# Nanobody design against a polymerase nucleotidyl transferase domain-containing protein

The target comes from the Bacteroidota/Chlorobiota group.

Target sequence: MNSKEKHIIALIKSKIQGKNPEADIILFGSHARGNANNDSDWDILILLKSSDVSRKLEQEYRHELFDVELETGEPISTFVFSKTDWETNHSVTPLYYNISREGIRI

Starting nanobody, numbered sequentially along the chain: EVQLVESGGGLVQTGGSLRLSCTASGSSFPINLDGWYRQVPGTQYELVAGITVFGSTKYEDSVKGRFTISRDNAKNTLYLQMNSLKPEDTGMYYCAGRAVFVPGLSWGQGTQVTVSS

The two are predicted to dock like this:
């Protein structure tokens, strides 16, 4: 257990839930699997209840997590979709399968 | 570090119902409970009902329409409502989950379900 990792999760939750308390925040990738190294990105999926996730809205969430990246020095890869679109139109993609098997809601 | 505790098993007559619960405790780190498994005597574990991190559910064919999986993320609790139970449903039922930063699945100790004819 790593205090830096605990701090990063808390910051991510705070930034996203402060913007949208109903957002689902899912950690995936090597950090979720338990095999991250020092160069690994924090892979974050954000699912929104809104039926419309515009490029502008996506960038707003990406900017929230960029602030976390600046504060912590940890690279964050951010993915943003509407929950409905994710389940309806993305369920056949490799990304969907990977996250469904390894993702952890934070 | 993380403990999964099943409850709600027991002896029930054919046609009866049971509600299994599984609660994750012992860690401040996130854990996602993702399924109920059972051990078929003399063989390996099989998935009975699963629920993804997205909330999508999946059921073994023999339990569809009779069993319902649900998850309360606020309470770190996974449920299995079992209706119209048959003697074939008899077995040890386990919940499983994944904890952040921990490789692989975490398992509970199981709860016995026995369906008498």
């Amino acid at each position: 257990m790593n205090s830096k990792e605990k701090h990063i999760i808390a910051l991510i939750k705070s930034k996203i839930q402060g913007k949208n308390p109903e957002a689902d925040i899912i950690l995936f990738g090597s950090h979720a699997r338990g095999n991250a190294n020092n160069d690994s990105d924090w892979d974050i999926l954000i699912l929104l209840k809104s039926s419309d996730v515009s490029r502008k809205l996506e960038q707003e969430y990406r900017h929230e997590l960029f602030d976390v990246e600046l504060e912590t020095g940890e690279p964050i890869s951010t993915f943003v979709f509407s929950k409905t679109d994710w389940e309806t139109n993305h369920s056949v993609t490799p990304l969907y399968y990977n996250i469904s098997r390894e993702g952890i809601r934070i | 570090e993380v403990q999964l505790v099943e409850s709600g098993g027991g002896l029930v007559q054919t046609g009866g119902s049971l509600r299994l619960s599984c609660t994750a405790s012992g860690s401040s780190f996130p854990i996602n409970l993702d399924g109920w498994y059972r051990q078929v005597p003399g063989t390996q574990y099989e998935l009975v009902a699963g629920i993804t991190v997205f909330g999508s559910t999946k059921y073994e064919d023999s339990v569809k329409g009779r069993f319902t999986i649900s998850r309360d993320n606020a309470k770190n609790t996974l449920y299995l409502q079992m209706n119209s139970l048959k003697p074939e449903d008899t077995g040890m039922y386990y919940c499983a989950g994944r904890a952040v930063f921990v490789p692989g699945l975490s398992w509970g100790q199981g709860t016995q379900v026995t369906v008498s004819s």

All structures and binding changes here are computed predictions, and none has been measured.

## The CDR1 and CDR3 loops

What does N32I do in CDR1? The swap is predicted to be strongly deleterious. In the parent, meaning the best design so far, Asn32 rests against target Ile104 and Arg105 and hydrogen-bonds to the Arg105 backbone. The candidate cannot be placed reliably on the target. Isoleucine has no polar side-chain group and branches close to the backbone, either of which could be the trouble.

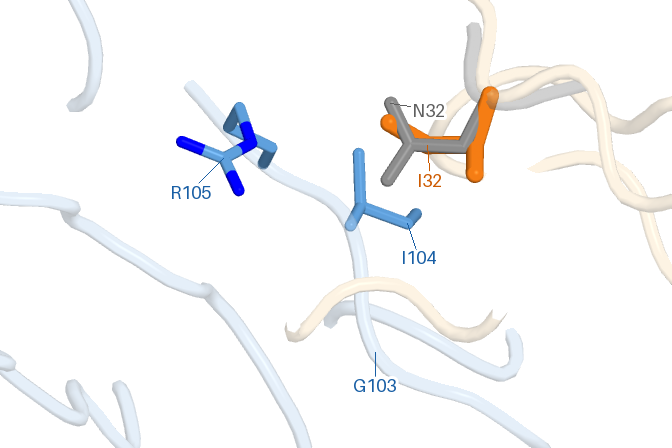
N32I beside target Gly103, Ile104 and Arg105, with the old side chain gray, the new one orange and target residues blue. These views use one predicted model apiece and draw its polar contacts as dashes; a bond that most other predictions lack is treated as absent in the text.

How does A99S fare in CDR3? It is predicted to be neutral. Ala99 only grazes target Ala32 and Ile104, and serine grazes just Ile104, its hydroxyl finding no target partner. Nearby, binder Phe101 trades target His31 and Trp42 for Lys6, and binder Pro103 leaves target Gly34, with little net effect.

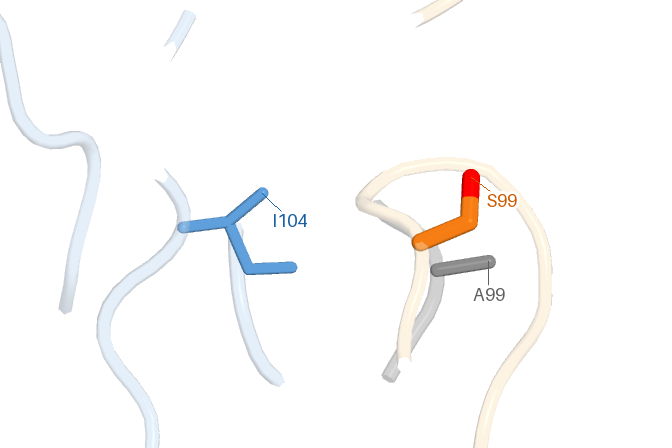
A99S beside target Ile104.

What about V102Y, further along CDR3? Predicted binding is essentially unchanged. Val102 skims target Ala32, Arg33 and Gly34, whereas tyrosine reaches the backbone of target Met1 with a hydrogen bond. Binder Pro103 loses its contact with Gly34, which may offset that gain.

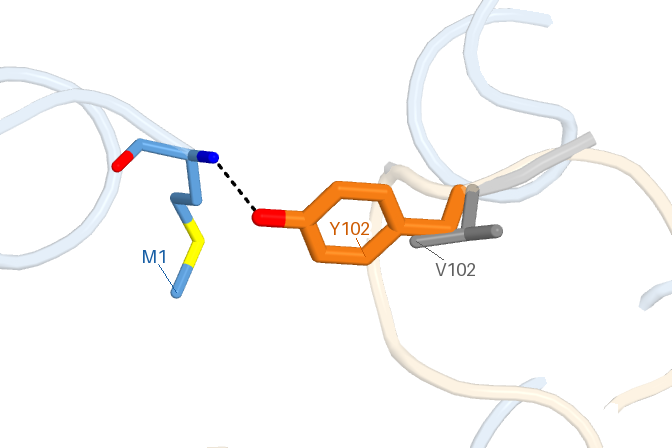
V102Y beside target Met1.

## CDR2 and the tip of CDR3

What happens with V53F in CDR2? The prediction is strongly deleterious. Val53 sits against target Ile26, Gly103, Ile104 and Arg105, and its backbone hydrogen-bonds to Arg105. With phenylalanine, no dependable binding arrangement emerges, suggesting that a rigid ring is too bulky for this space.

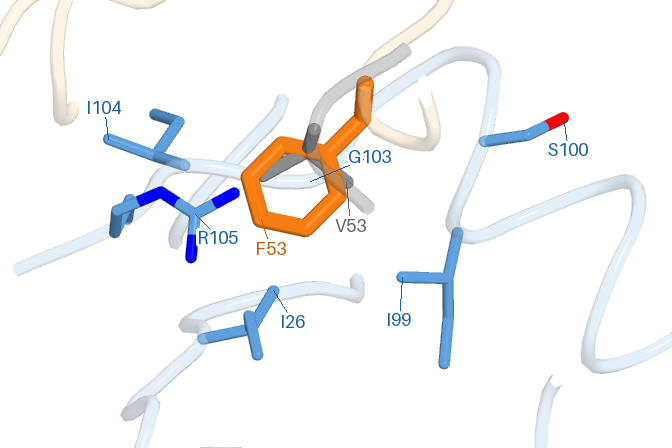
V53F among target Ile26, Ile99, Ser100 and Gly103 to Arg105.

Does V102R in CDR3 change anything? This candidate is predicted to be neutral. Like valine, arginine only brushes target Arg33 and Gly34, and binder Pro103 again slips off Gly34. Since valine, tyrosine and arginine fare alike, position 102 seems peripheral.

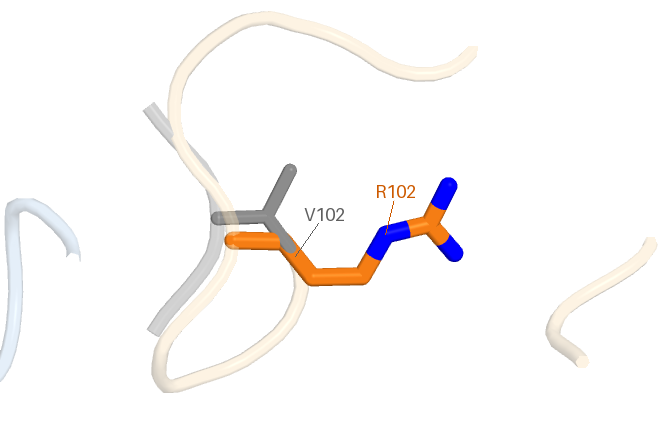
V102R, with no target residue close enough to be drawn.

How does the CDR2 swap F54L turn out? A strongly deleterious effect is predicted. Phe54 fills a largely hydrophobic pocket formed by target Ile26, Leu45, Leu47, Trp86, Tyr96, Ile99 and Ser100. The leucine candidate yields no trustworthy complex. Leucine is also nonpolar, but probably too small to replace the ring.

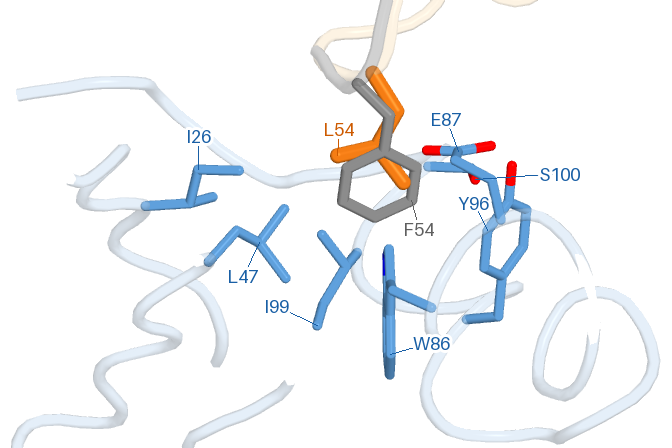
F54L among target Ile26, Leu47, Trp86, Tyr96, Ile99 and Ser100.

What follows from F101Y in CDR3? The swap is expected to be neutral. Phe101 lies against target Glu5, Ile9, His31 and Trp42. Tyrosine exchanges Ile9 for Met1 and adds hydrogen bonds to Glu5 and His31. Binder Val100 gains target Met1 and Leu27, while binder Pro103 loses Gly34. The new bonds may only repay the cost of taking a hydroxyl out of water.

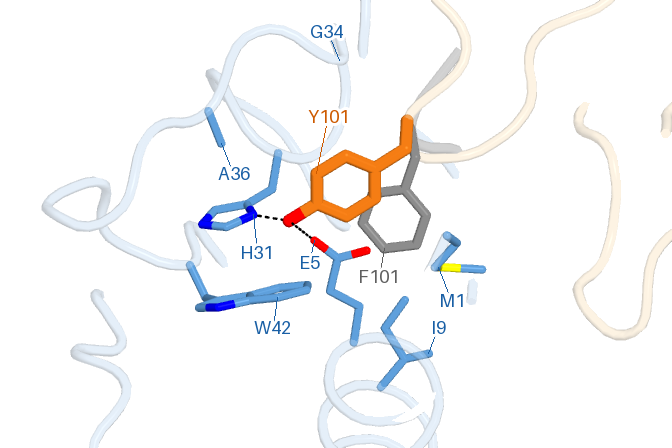
F101Y among target Met1, Glu5, Ile9, His31 and Trp42.

## Around the target's C-terminal region

What does N32Q do in CDR1? It is predicted to be strongly beneficial, and this candidate becomes the parent. Glutamine keeps asparagine's contact with target Ile104 and its hydrogen bond to the Arg105 backbone, but no longer packs against Arg105. Binder Val100 gains target Leu27, while binder Val53 loses its packing with Ile104 and Arg105.

These contacts do not readily explain so large a gain. Perhaps the longer side chain lets the amide bond with better geometry. Set beside N32I, the result suggests that an amide suits this exposed stretch of target backbone.

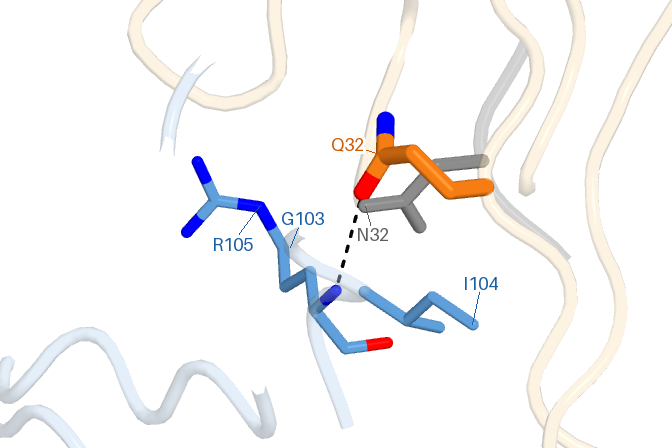
N32Q beside target Gly103, Ile104 and Arg105.

How does V100I compare in CDR3? Its predicted effect is neutral. Val100 contacts target Leu27 and Ile104, and the longer isoleucine also reaches Ile9. Binder Val53 regains target Arg105, but the parent's backbone hydrogen bond between binder Phe101 and target His31 disappears. Gains and losses appear to balance.

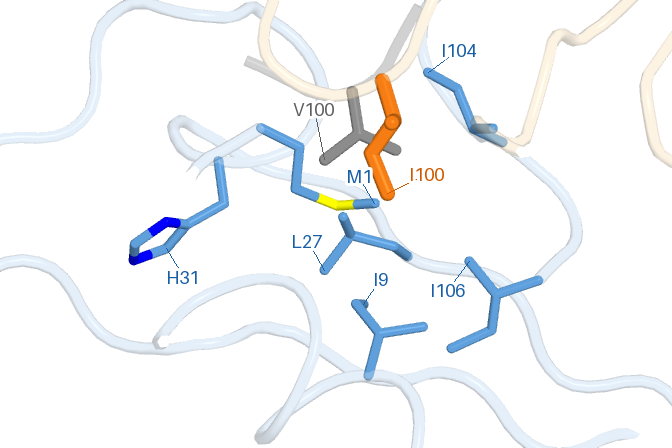
V100I near target Ile9, Leu27, His31 and Ile104.

Does S56T matter in CDR2? The model predicts no real change. In this parent, Ser56 makes only glancing contact with target Tyr96, as does threonine, so the added methyl group seems to have little to press against.

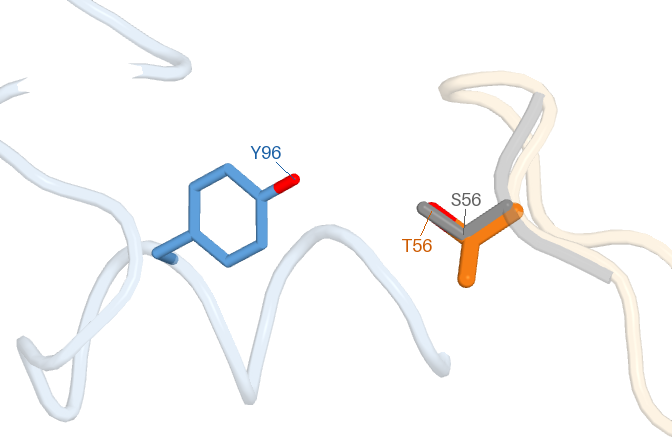
S56T beside target Tyr96.

And V53L, in the same loop? This swap is predicted to be neutral. Val53 now contacts target Ile26 and Gly103, with its backbone bonded to Arg105. Leucine keeps the first two, adds packing with Ile99, Ser100 and Arg105, and trades the Arg105 bond for a backbone bond with Ser100. Meanwhile, binder Phe54 loses target Leu45 and Leu47. Leucine seems to fit where phenylalanine did not, but at its neighbor's expense.

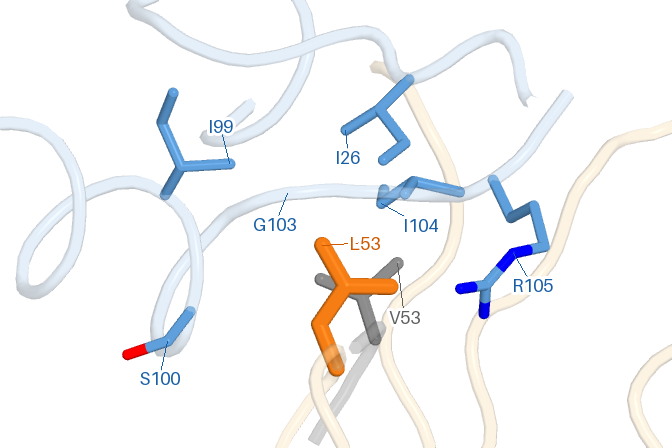
V53L among target Ile26, Ile99, Ser100, Gly103 and Arg105.

## Near the target's N-terminal region

What comes of F29Y in CDR1? The outcome is computed to be neutral. Both rings lie against target Met1, and tyrosine adds a hydrogen bond to its backbone. At a chain end, where water probably competes, one such bond may be worth little.

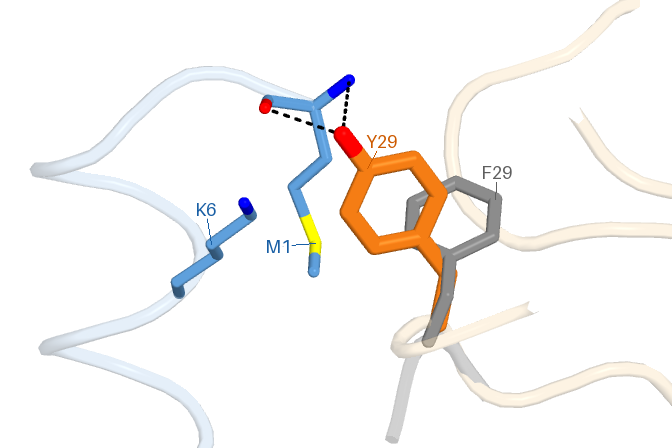
F29Y near target Met1 and Lys6.

How about P103V in CDR3? Predicted binding stays about level. Proline and valine both rest on target Gly34, so this contact apparently does not require proline's ring.

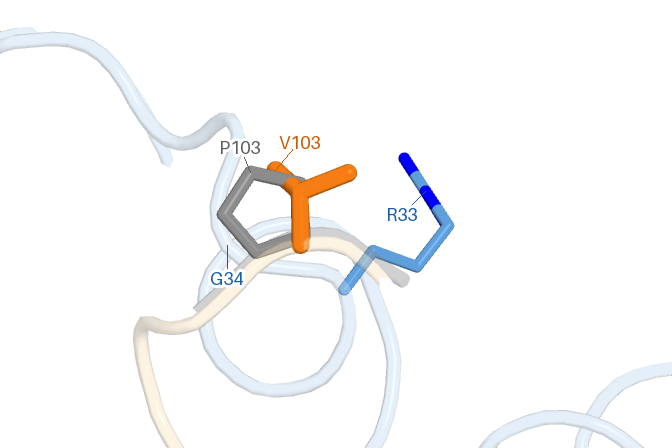
P103V beside target Arg33 and Gly34.

What is the effect of F101S in CDR3? The swap is predicted to be beneficial and joins N32Q in the parent. Phe101 had been lying against target Met1, Glu5, Ile9, His31 and Trp42. Serine gives up that packing, keeps the backbone hydrogen bond with His31 and forms a hydrogen bond to Glu5. Binder Val100 gains target Met1 and Ile9.

Tyrosine also bonded to Glu5, on the earlier parent, without a predicted benefit. Small size may therefore matter too, letting Val100 settle into its hydrophobic patch.

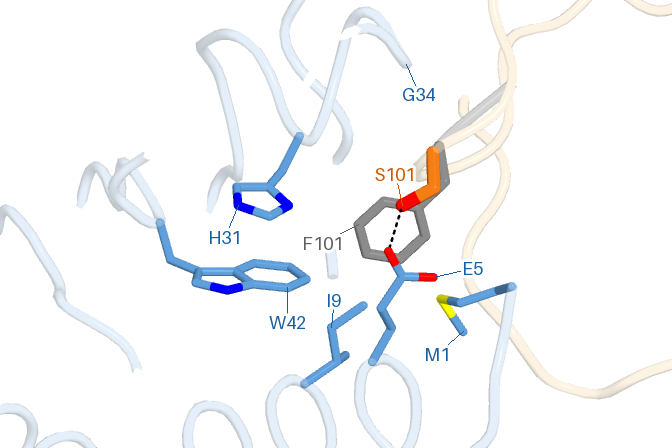
F101S among target Met1, Glu5, Ile9, His31 and Trp42.

Where does F29D in CDR1 lead? A beneficial effect is predicted, and the swap is carried forward. In this parent, Phe29 contacts target Met1 and Lys6. Aspartate still touches Met1, hydrogen-bonds to its backbone and forms a salt bridge with Lys6. Binder Pro30 also gains Met1. Because tyrosine made a similar backbone bond to no advantage, pairing with the positive lysine is the likelier source of the gain.

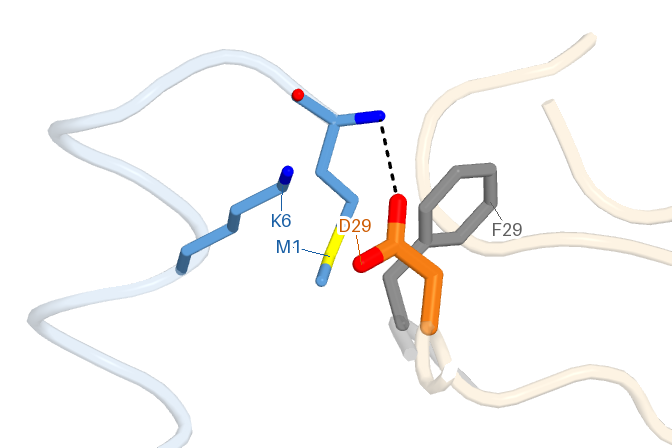
F29D near target Met1 and Lys6.

## The pocket beside target Tyr96

How does F54L behave in CDR2 of the current parent? It is predicted to be deleterious, though less severely than on the starting design. This time a complex can be modelled. Of the pocket residues that surround Phe54, leucine packs only against target Tyr96, supporting the inference that it underfills the site.

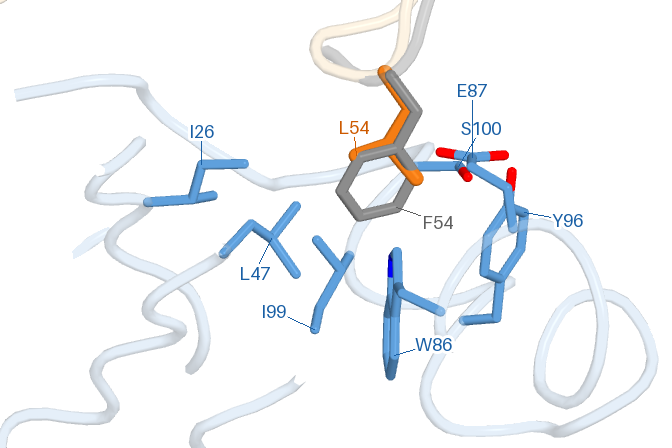
F54L near target Ile26, Leu47, Trp86, Tyr96 and Ile99.

What about F54Y? This swap is also predicted to be deleterious, so the parent keeps Phe54. Tyrosine retains target Ile26, Trp86, Tyr96, Ile99 and Ser100, and hydrogen-bonds to Trp86 and the Tyr96 backbone. Binder Arg98 gains a bond to the target Arg101 backbone. However, the ring loses target Leu45 and Leu47. The hydroxyl probably keeps it from seating against those leucines, a cost the new bonds do not cover.

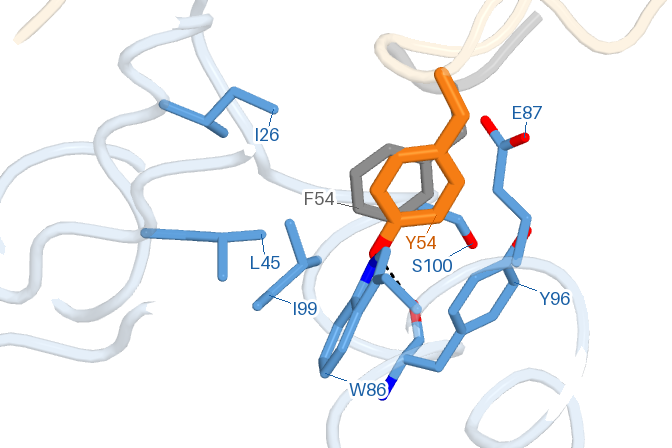
F54Y among target Ile26, Leu45, Trp86, Tyr96 and Ile99.

## What this target wants from a binder

The best design combines N32Q, F101S and F29D. It is predicted to bind far better than the starting nanobody, with a confidently modelled interface.

Final sequence: EVQLVESGGGLVQTGGSLRLSCTASGSSDPIQLDGWYRQVPGTQYELVAGITVFGSTKYEDSVKGRFTISRDNAKNTLYLQMNSLKPEDTGMYYCAGRAVSVPGLSWGQGTQVTVSS

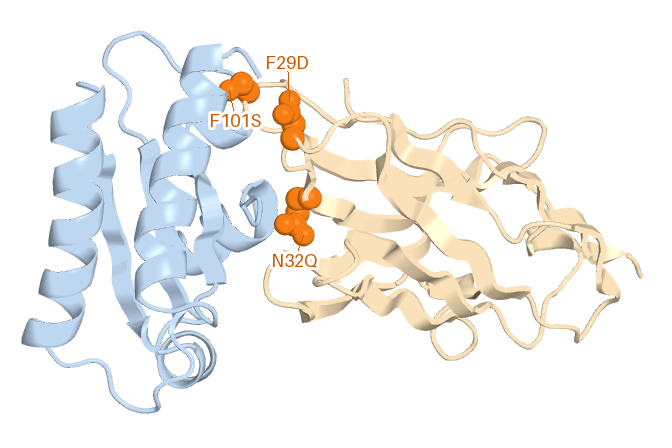
The whole final complex, with the target pale blue, the binder pale orange and the side chains that differ from the start as orange spheres.

The predictions favor phenylalanine at binder position 54, filling the pocket that includes target Leu45, Leu47 and Trp86, with valine or leucine beside it at 53. At binder position 32 they favor an amide, especially glutamine, bonded to the target Arg105 backbone. They also favor aspartate at 29 opposite target Lys6, and a small, polar serine at 101 opposite target Glu5.

Binder position 100 accepts valine or isoleucine against target Ile9, Leu27 and Ile104. Binder Arg98 bonds to the backbone of target Glu102 and Gly103, but was never varied. Positions 56, 99, 102 and 103 tolerate the swaps tried without predicted gain.

The predictions argue against isoleucine at 32, phenylalanine at 53, and leucine or tyrosine at 54. Extra hydrogen bonds alone are no guarantee of a predicted benefit, particularly when they displace hydrophobic packing in the pocket.